# A minibinder against ribosomal protein bL25

The starting design is a 75-residue, three-helix minibinder that lies across strands and loops of the L25 domain-containing large ribosomal subunit protein bL25 from Actinomycetes. All structures and outcomes here come from computation, and no affinity is measured.

Target sequence: MATHKLEAAARTGFGKGAARKLRRAERVPAVIYGPGIEPVHISLPGQETFLLLREPGVTFEISIDGADAVVVAPKQVQRDPITGFLEHVDLMPVKGE

Starting design: QELTAAERNFREFMAMYPGPGQARLGLRQYRVLMRVAHRQPAASPEAREERERNFRETERLAAEFERRLDELERQ

Predicted complex (target, then binder):
Amino acid sequence: MATHKLEAAARTGFGKGAARKLRRAERVPAVIYGPGIEPVHISLPGQETFLLLREPGVTFEISIDGADAVVVAPKQVQRDPITGFLEHVDLMPVKGE
Amino acid sequence: QELTAAERNFREFMAMYPGPGQARLGLRQYRVLMRVAHRQPAASPEAREERERNFRETERLAAEFERRLDELERQ
Repeated sequence: MATHKLEAAARTGFGKGAARKLRRAERVPAVIYGPGIEPVHISLPGQETFLLLREPGVTFEISIDGADAVVVAPKQVQRDPITGFLEHVDLMPVKGE
Repeated sequence: QELTAAERNFREFMAMYPGPGQARLGLRQYRVLMRVAHRQPAASPEAREERERNFRETERLAAEFERRLDELERQ
């Protein structure tokens, strides 16, 4: 089991076309959620995240806009059924290793 | 006597991090997540004002918790 670093950006736009704009920039929308927190909406680098999600049990050290990292695990991944590309990633905080 | 929403949320999150060593990690993660969430767009001005109140209470709770951890480490 390995933890990999990812750089994320906090999402500021949620209106029409926001997800399409992210895809054009090769980023995938994600959310960090869990007990006791409001959802934190971010974007992840699309190709890097796609490749890392192939590893079972992967965890991420995510730095949001350069802040101190948080350790999260993927809990659900939505993919385009035709292309297999990531559409959305659900993440939850974990203790880390 | 009754817990505020901020207190309930804080305790629920911190339950994932038992013990002083894990609690310091959990506190750091909670502060990062809350600060990012706090700055994200709100549905209305009223929702933004409520979020600001909850955020301030949460920061106060986190600071108090941290001071307690620091005190325990000096024991």

Binder helix 1 rests on target Pro35, Gly36, Ile37 and Pro93, and the following loop reaches target Lys95. Helix 2 covers target Ile32, Val40, Ile64 and Val70, and the next loop meets target Phe14 and His41. Each variant carries substitutions in the binder and is compared with the template, the best design so far.

## Variant 1

Q: Is V32K with V36Y neutral for binding?

A: No, it is predicted to be highly detrimental, and the template stays. Binder Val32 touches target Asp68 and Val70, and Val36 touches target Val40 and Ile64. The variant cannot be placed reliably, so its contacts are unknown. Charge or bulk may disrupt this largely nonpolar patch.

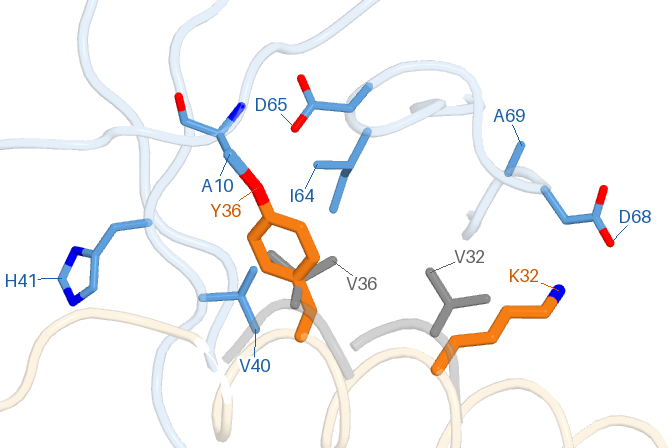
V36Y and V32K near target Val40, Ile64 and Asp68, with old side chains gray, new ones orange and target residues blue. Each close-up shows one of several predicted models, with close polar atoms joined by dashes; the discussion ignores those that don't recur across predictions.

## Variant 2

Q: What does F13N with L25I do to binding?

A: Predicted binding is essentially unaltered, so neither is kept. In helix 1, Asn13 trades phenylalanine's packing on target Ile37 and Pro93 for a hydrogen bond to the target Pro35 backbone, perhaps an even exchange. Binder Ile25 only grazes target Gly96.

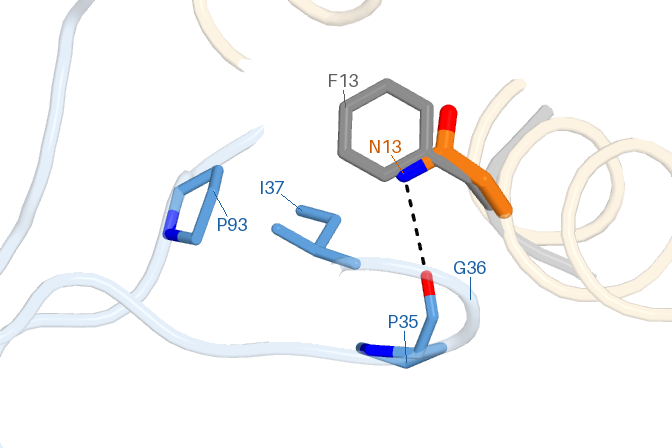
F13N beside target Pro35, Ile37 and Pro93.

## Variant 3

Q: Which binds more tightly, the R51K/E71A variant or the template?

A: The variant, by prediction, and it becomes the template. In helix 3, Lys51 keeps arginine's salt bridge to target Glu38, while position 71 has no lasting contact either way. The contacts do not explain the gain.

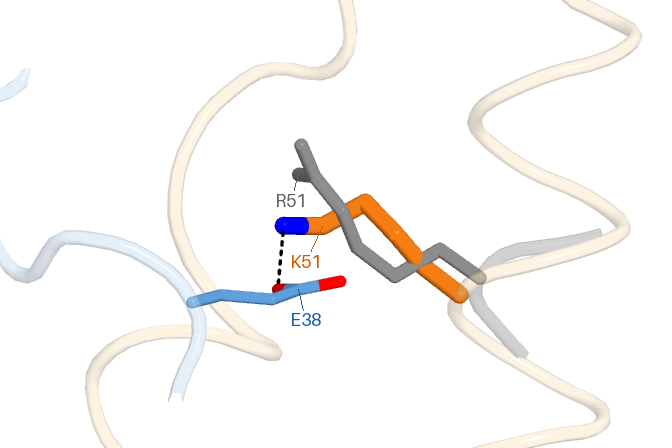
R51K beside target Glu38.

## Variant 4

Q: Does Y17F with L25R outperform the template?

A: Yes, in the model, and both carry forward. Binder loop residue 17 gives up its packing and backbone hydrogen bond at target Val94 but stays against target Lys95. In helix 2, Arg25 hydrogen-bonds to the backbone of that lysine, which leucine only brushes. Binder Met16 shifts from target Pro35 to Val94, and binder Val32 gains target Ala67 and Asp68. Either substitution could be responsible.

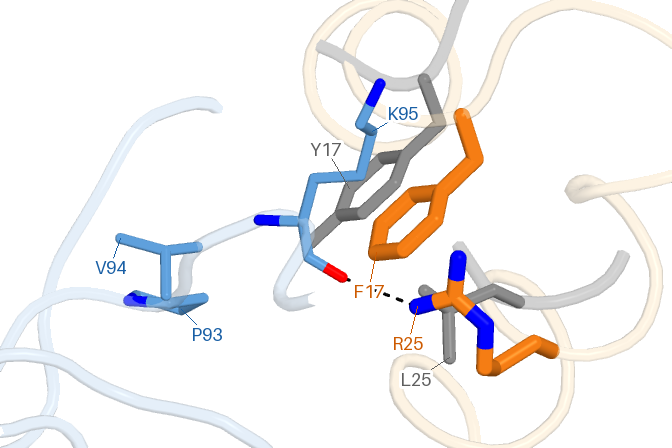
Y17F and L25R beside target Pro93, Val94 and Lys95.

## Variant 5

Q: Is Q22L with A37L better, worse or the same?

A: Worse, as computed, so both are dropped. In helix 2, Leu22 mostly loses glutamine's contact with target Lys95, and Leu37 presses on target Glu38, a poor partner for a nonpolar group. Binder Arg25 also loses its hydrogen bond, suggesting a disturbed fit.

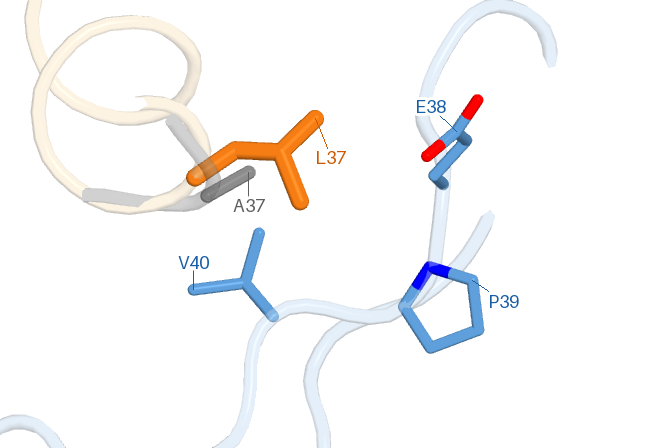
A37L beside target Glu38, Pro39 and Val40.

## Variant 6

Q: Is F17Y with R25E a neutral change?

A: No, it is predicted to be detrimental, and the template stands. Binder Tyr17 still lies against target Lys95, but Glu25 makes no stable contact. Unlike arginine, glutamate cannot donate a hydrogen bond to a backbone carbonyl, which may contribute. Binder Val32 also leaves target Ala67 and Asp68.

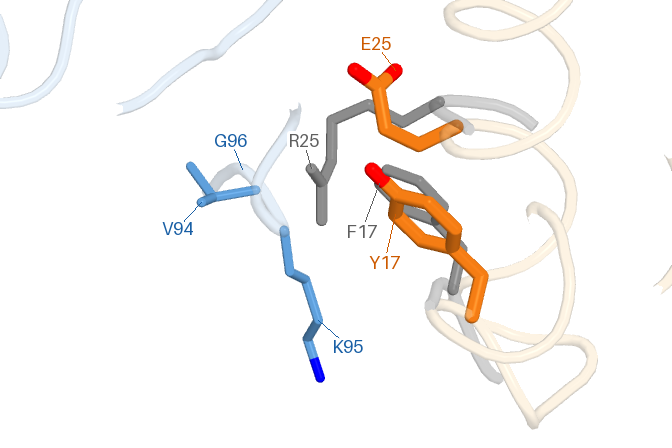
F17Y and R25E near target Val94, Lys95 and Gly96.

## Variant 7

Q: How does Q22D with K51N affect binding?

A: Modelled binding is about unchanged, and neither is adopted. Binder Asp22 adds a salt bridge to target Lys95, while uncharged Asn51 loses the one to target Glu38. The effects may cancel, or both may be small.

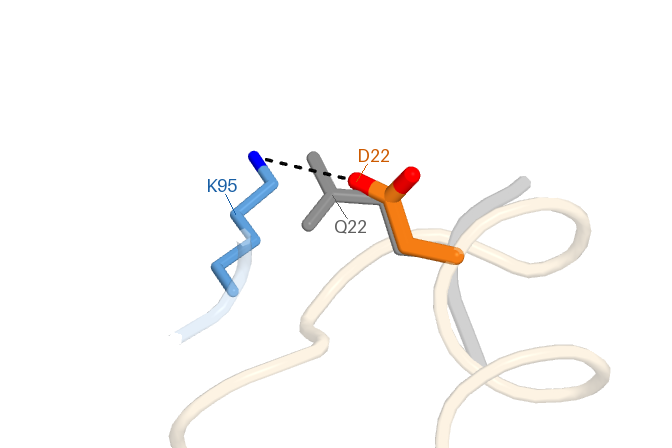
Q22D beside target Lys95.

## Variant 8

Q: Between the R25M/Y30H variant and the template, which binds more tightly?

A: The template is expected to, and it remains. Binder Met25 cannot supply arginine's hydrogen bond to target Lys95. In helix 2, Tyr30 bonds to the target Gly36 backbone and covers target Ile37, whereas the shorter histidine hardly reaches them. Either loss could matter.

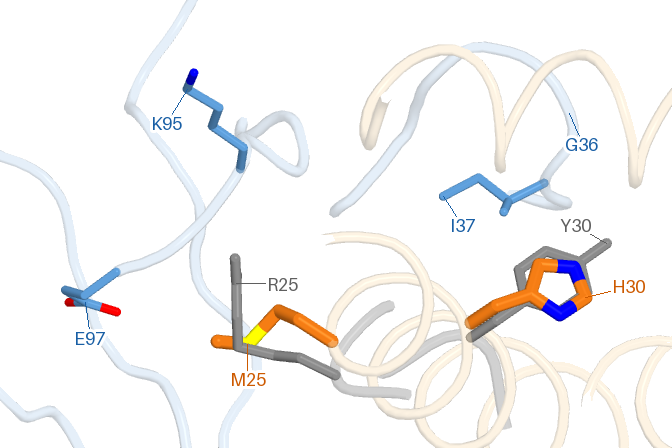
Y30H and R25M near target Gly36, Ile37 and Lys95.

## Variant 9

Q: Is it fair to say that V36I with K51R outperforms the template?

A: No, predicted performance is on par, so the template stays. Binder Ile36 meets target Val40 and Ile64 just as valine does, suggesting room for one more carbon. Binder Arg51 only skims target Glu38, without lysine's salt bridge.

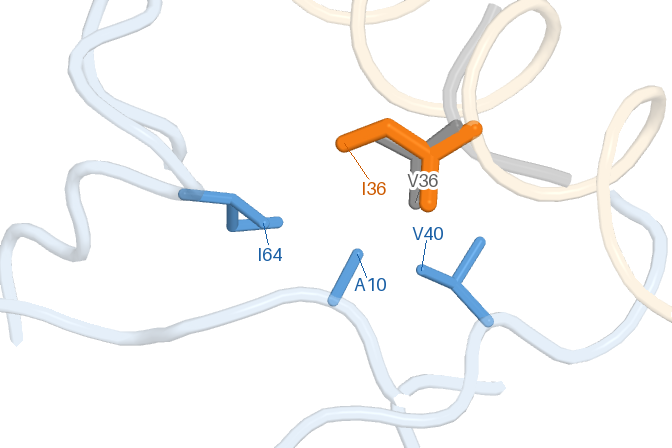
V36I beside target Ala10, Val40 and Ile64.

## Variant 10

Q: Does E12L with M16A come out better, worse or the same?

A: About the same in the model, and neither is kept. In helix 1, Leu12 rests on target Pro35 and Gly36 without glutamate's hydrogen bond. Ala16 loses methionine's reach to target Pro93 and Val94 but forms a backbone-to-backbone hydrogen bond with target Gly96. Binder Arg25 loses its bond, while Gln22 gains one to target Glu97, possibly compensating.

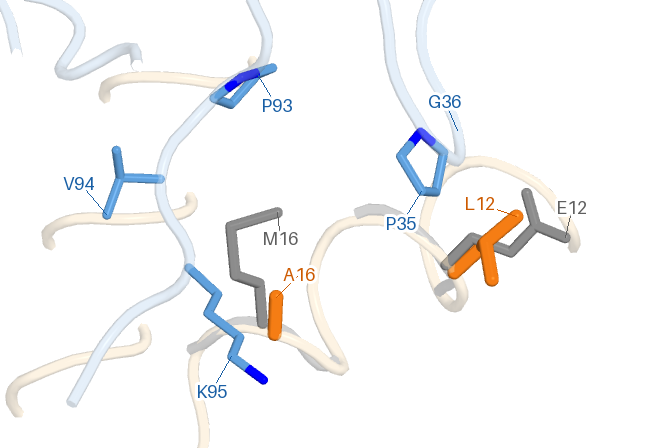
M16A and E12L near target Pro35, Gly36, Pro93 and Val94.

## Variant 11

Q: Is F17L with L33F neutral as far as binding goes?

A: No, the prediction is weaker binding, and both are dropped. Binder Leu17 loses target Lys95, as do binder Gln22 and Arg25. In helix 2, Phe33 keeps leucine's contacts with target Ile32, Ile37, Val40 and Val70 and adds Pro93. The larger ring may crowd the site, or the loss at Lys95 may dominate.

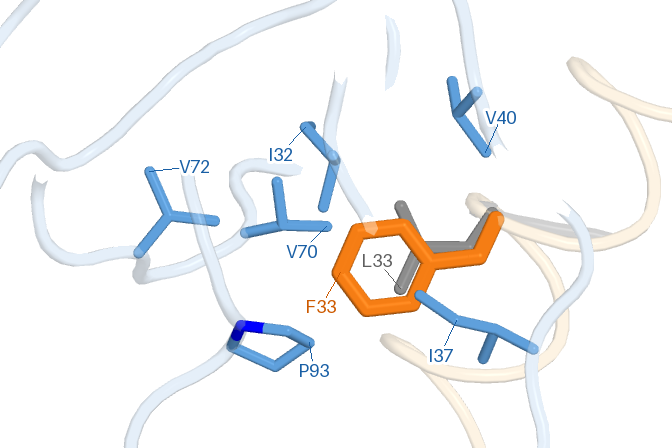
L33F among target Ile32, Ile37, Val40, Val70 and Pro93.

## Variant 12

Q: What is the binding consequence of V36A with K51R?

A: Predicted binding is reduced, and the template holds. Binder Arg51 keeps the salt bridge to target Glu38, but Ala36 no longer reaches target Ile64, and binder Leu33 leaves target Val40. Variant 9 also carries K51R without a loss, pointing to alanine underfilling this nonpolar site.

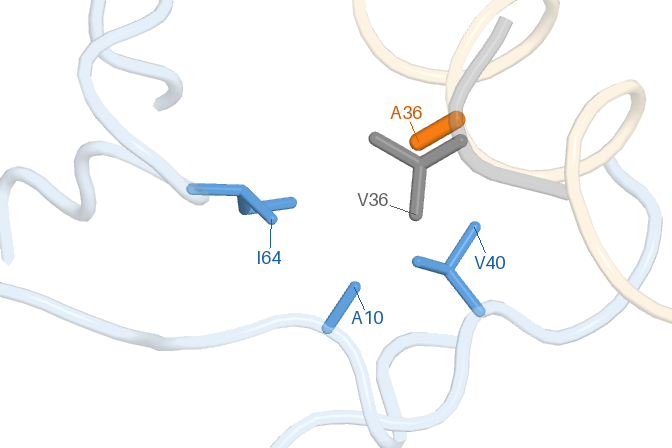
V36A beside target Ala10, Val40 and Ile64.

## Variant 13

Q: Which holds the target more tightly, the A37L/Q40R variant or the template?

A: The template, by a wide predicted margin, so it stays. Binder loop residue Gln40 hydrogen-bonds to the backbones of target Arg11 and His41, and the longer arginine makes neither bond. Binder Leu37 presses on target Glu38 and Val40. The lost bonds are a plausible cause, though A37L also appears in the weaker variant 5.

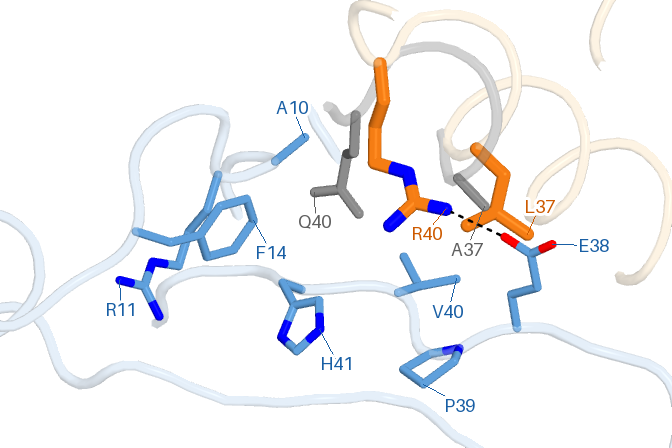
Q40R and A37L near target Arg11, Glu38, Val40 and His41.

## Variant 14

Q: Does V36H with R39D surpass the template?

A: No, it is predicted to underperform and is set aside. Binder His36 keeps target Ile64 but loses Val40, and its polar ring probably suits this site poorly. In helix 2, R39D removes a salt bridge to target Asp65 and leaves like charges nearby. Both may contribute.

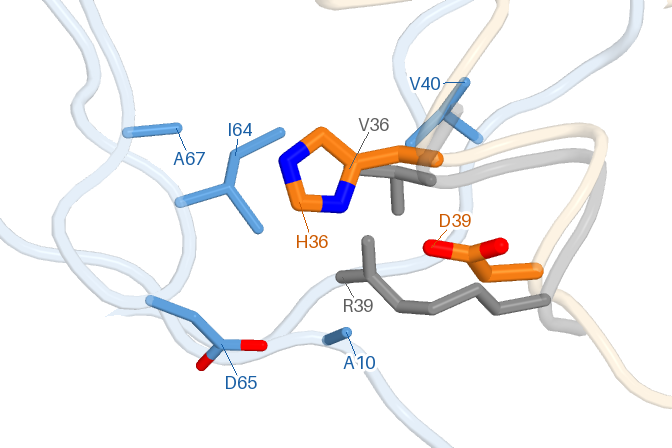
V36H and R39D near target Val40, Ile64 and Asp65.

## Variant 15

Q: Is P18S with Q29M better, worse or the same?

A: Better, by prediction, and this becomes the template. In helix 2, Met29 trades glutamine's hydrogen bond to the target Val71 backbone for packing on both Val70 and Val71, a natural match for a flexible nonpolar chain. Binder loop position 18 has no lasting contact, but serine could contribute by changing the loop's shape.

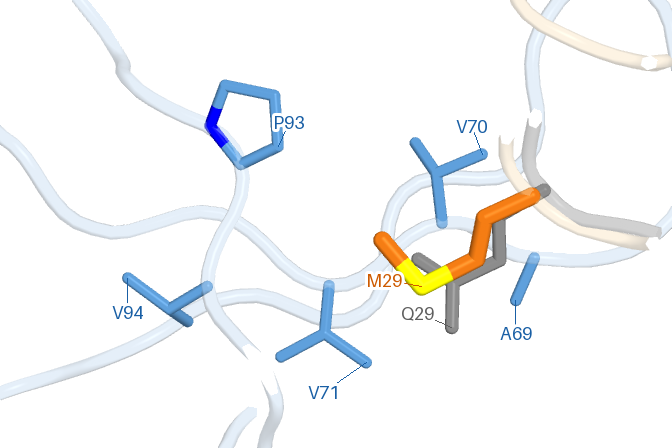
Q29M beside target Val70 and Val71.

## Variant 16

Q: Is E2P with G21R a neutral change?

A: No, it is predicted to be beneficial, and both are kept. Neither binder position, near the N-terminus or in helix 2, holds a contact before or after. Binder Gln22 and Arg25 even lose their interactions with target Lys95, and Lys51 loses its salt bridge. The contacts leave the gain unexplained, although replacing glycine may steady the helix.

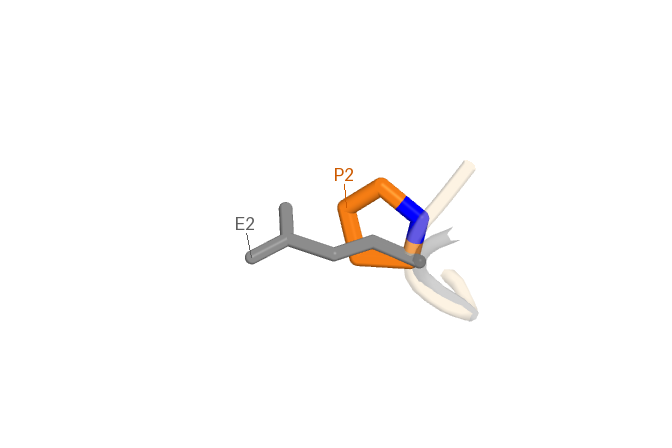
E2P, with no target residue close enough to be drawn.

## The best design

Variant 16 is the overall best, with a confidently modelled interface and far better predicted binding than the start. It carries E2P, Y17F, P18S, G21R, L25R, Q29M, R51K and E71A.

Final design: QPLTAAERNFREFMAMFSGPRQARRGLRMYRVLMRVAHRQPAASPEAREEKERNFRETERLAAEFERRLDALERQ

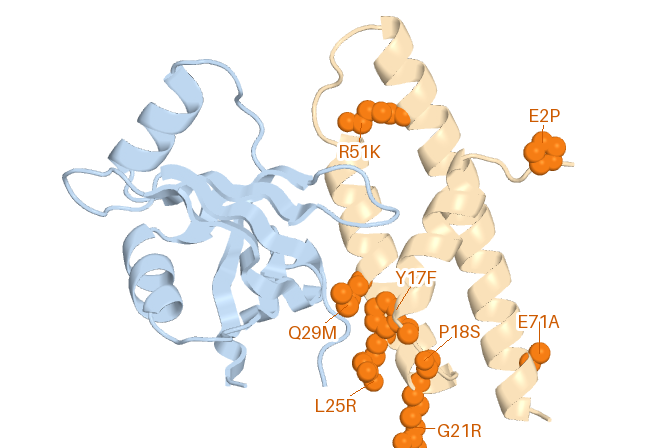
The final complex, with the target pale blue, the binder pale orange and side chains that differ from the start as orange spheres.

## What this target wants

The predictions favor a nonpolar face on binder helix 2: Met29 on target Val70 and Val71, Val32 beside it, Leu33 among target Ile32, Ile37, Val40 and Val70, and valine or isoleucine at 36 against target Val40 and Ile64. Around it, they favor binder Tyr30 and Gln40 bonding to target backbone, and an aromatic residue at 17 against target Lys95.

Binder positions 12, 13 and 16 appear more tolerant. Arg25 arrives with a gain, but neither its hydrogen bond nor the salt bridge from position 51 persists in the best design.

The predictions disfavor alanine at binder position 36 and, less certainly, polar rings there. Lys32, Phe33, Leu37, Leu17, Leu22, Glu25, Met25, His30, Asp39 and Arg40 in the binder also call for caution, though each is seen only alongside another substitution.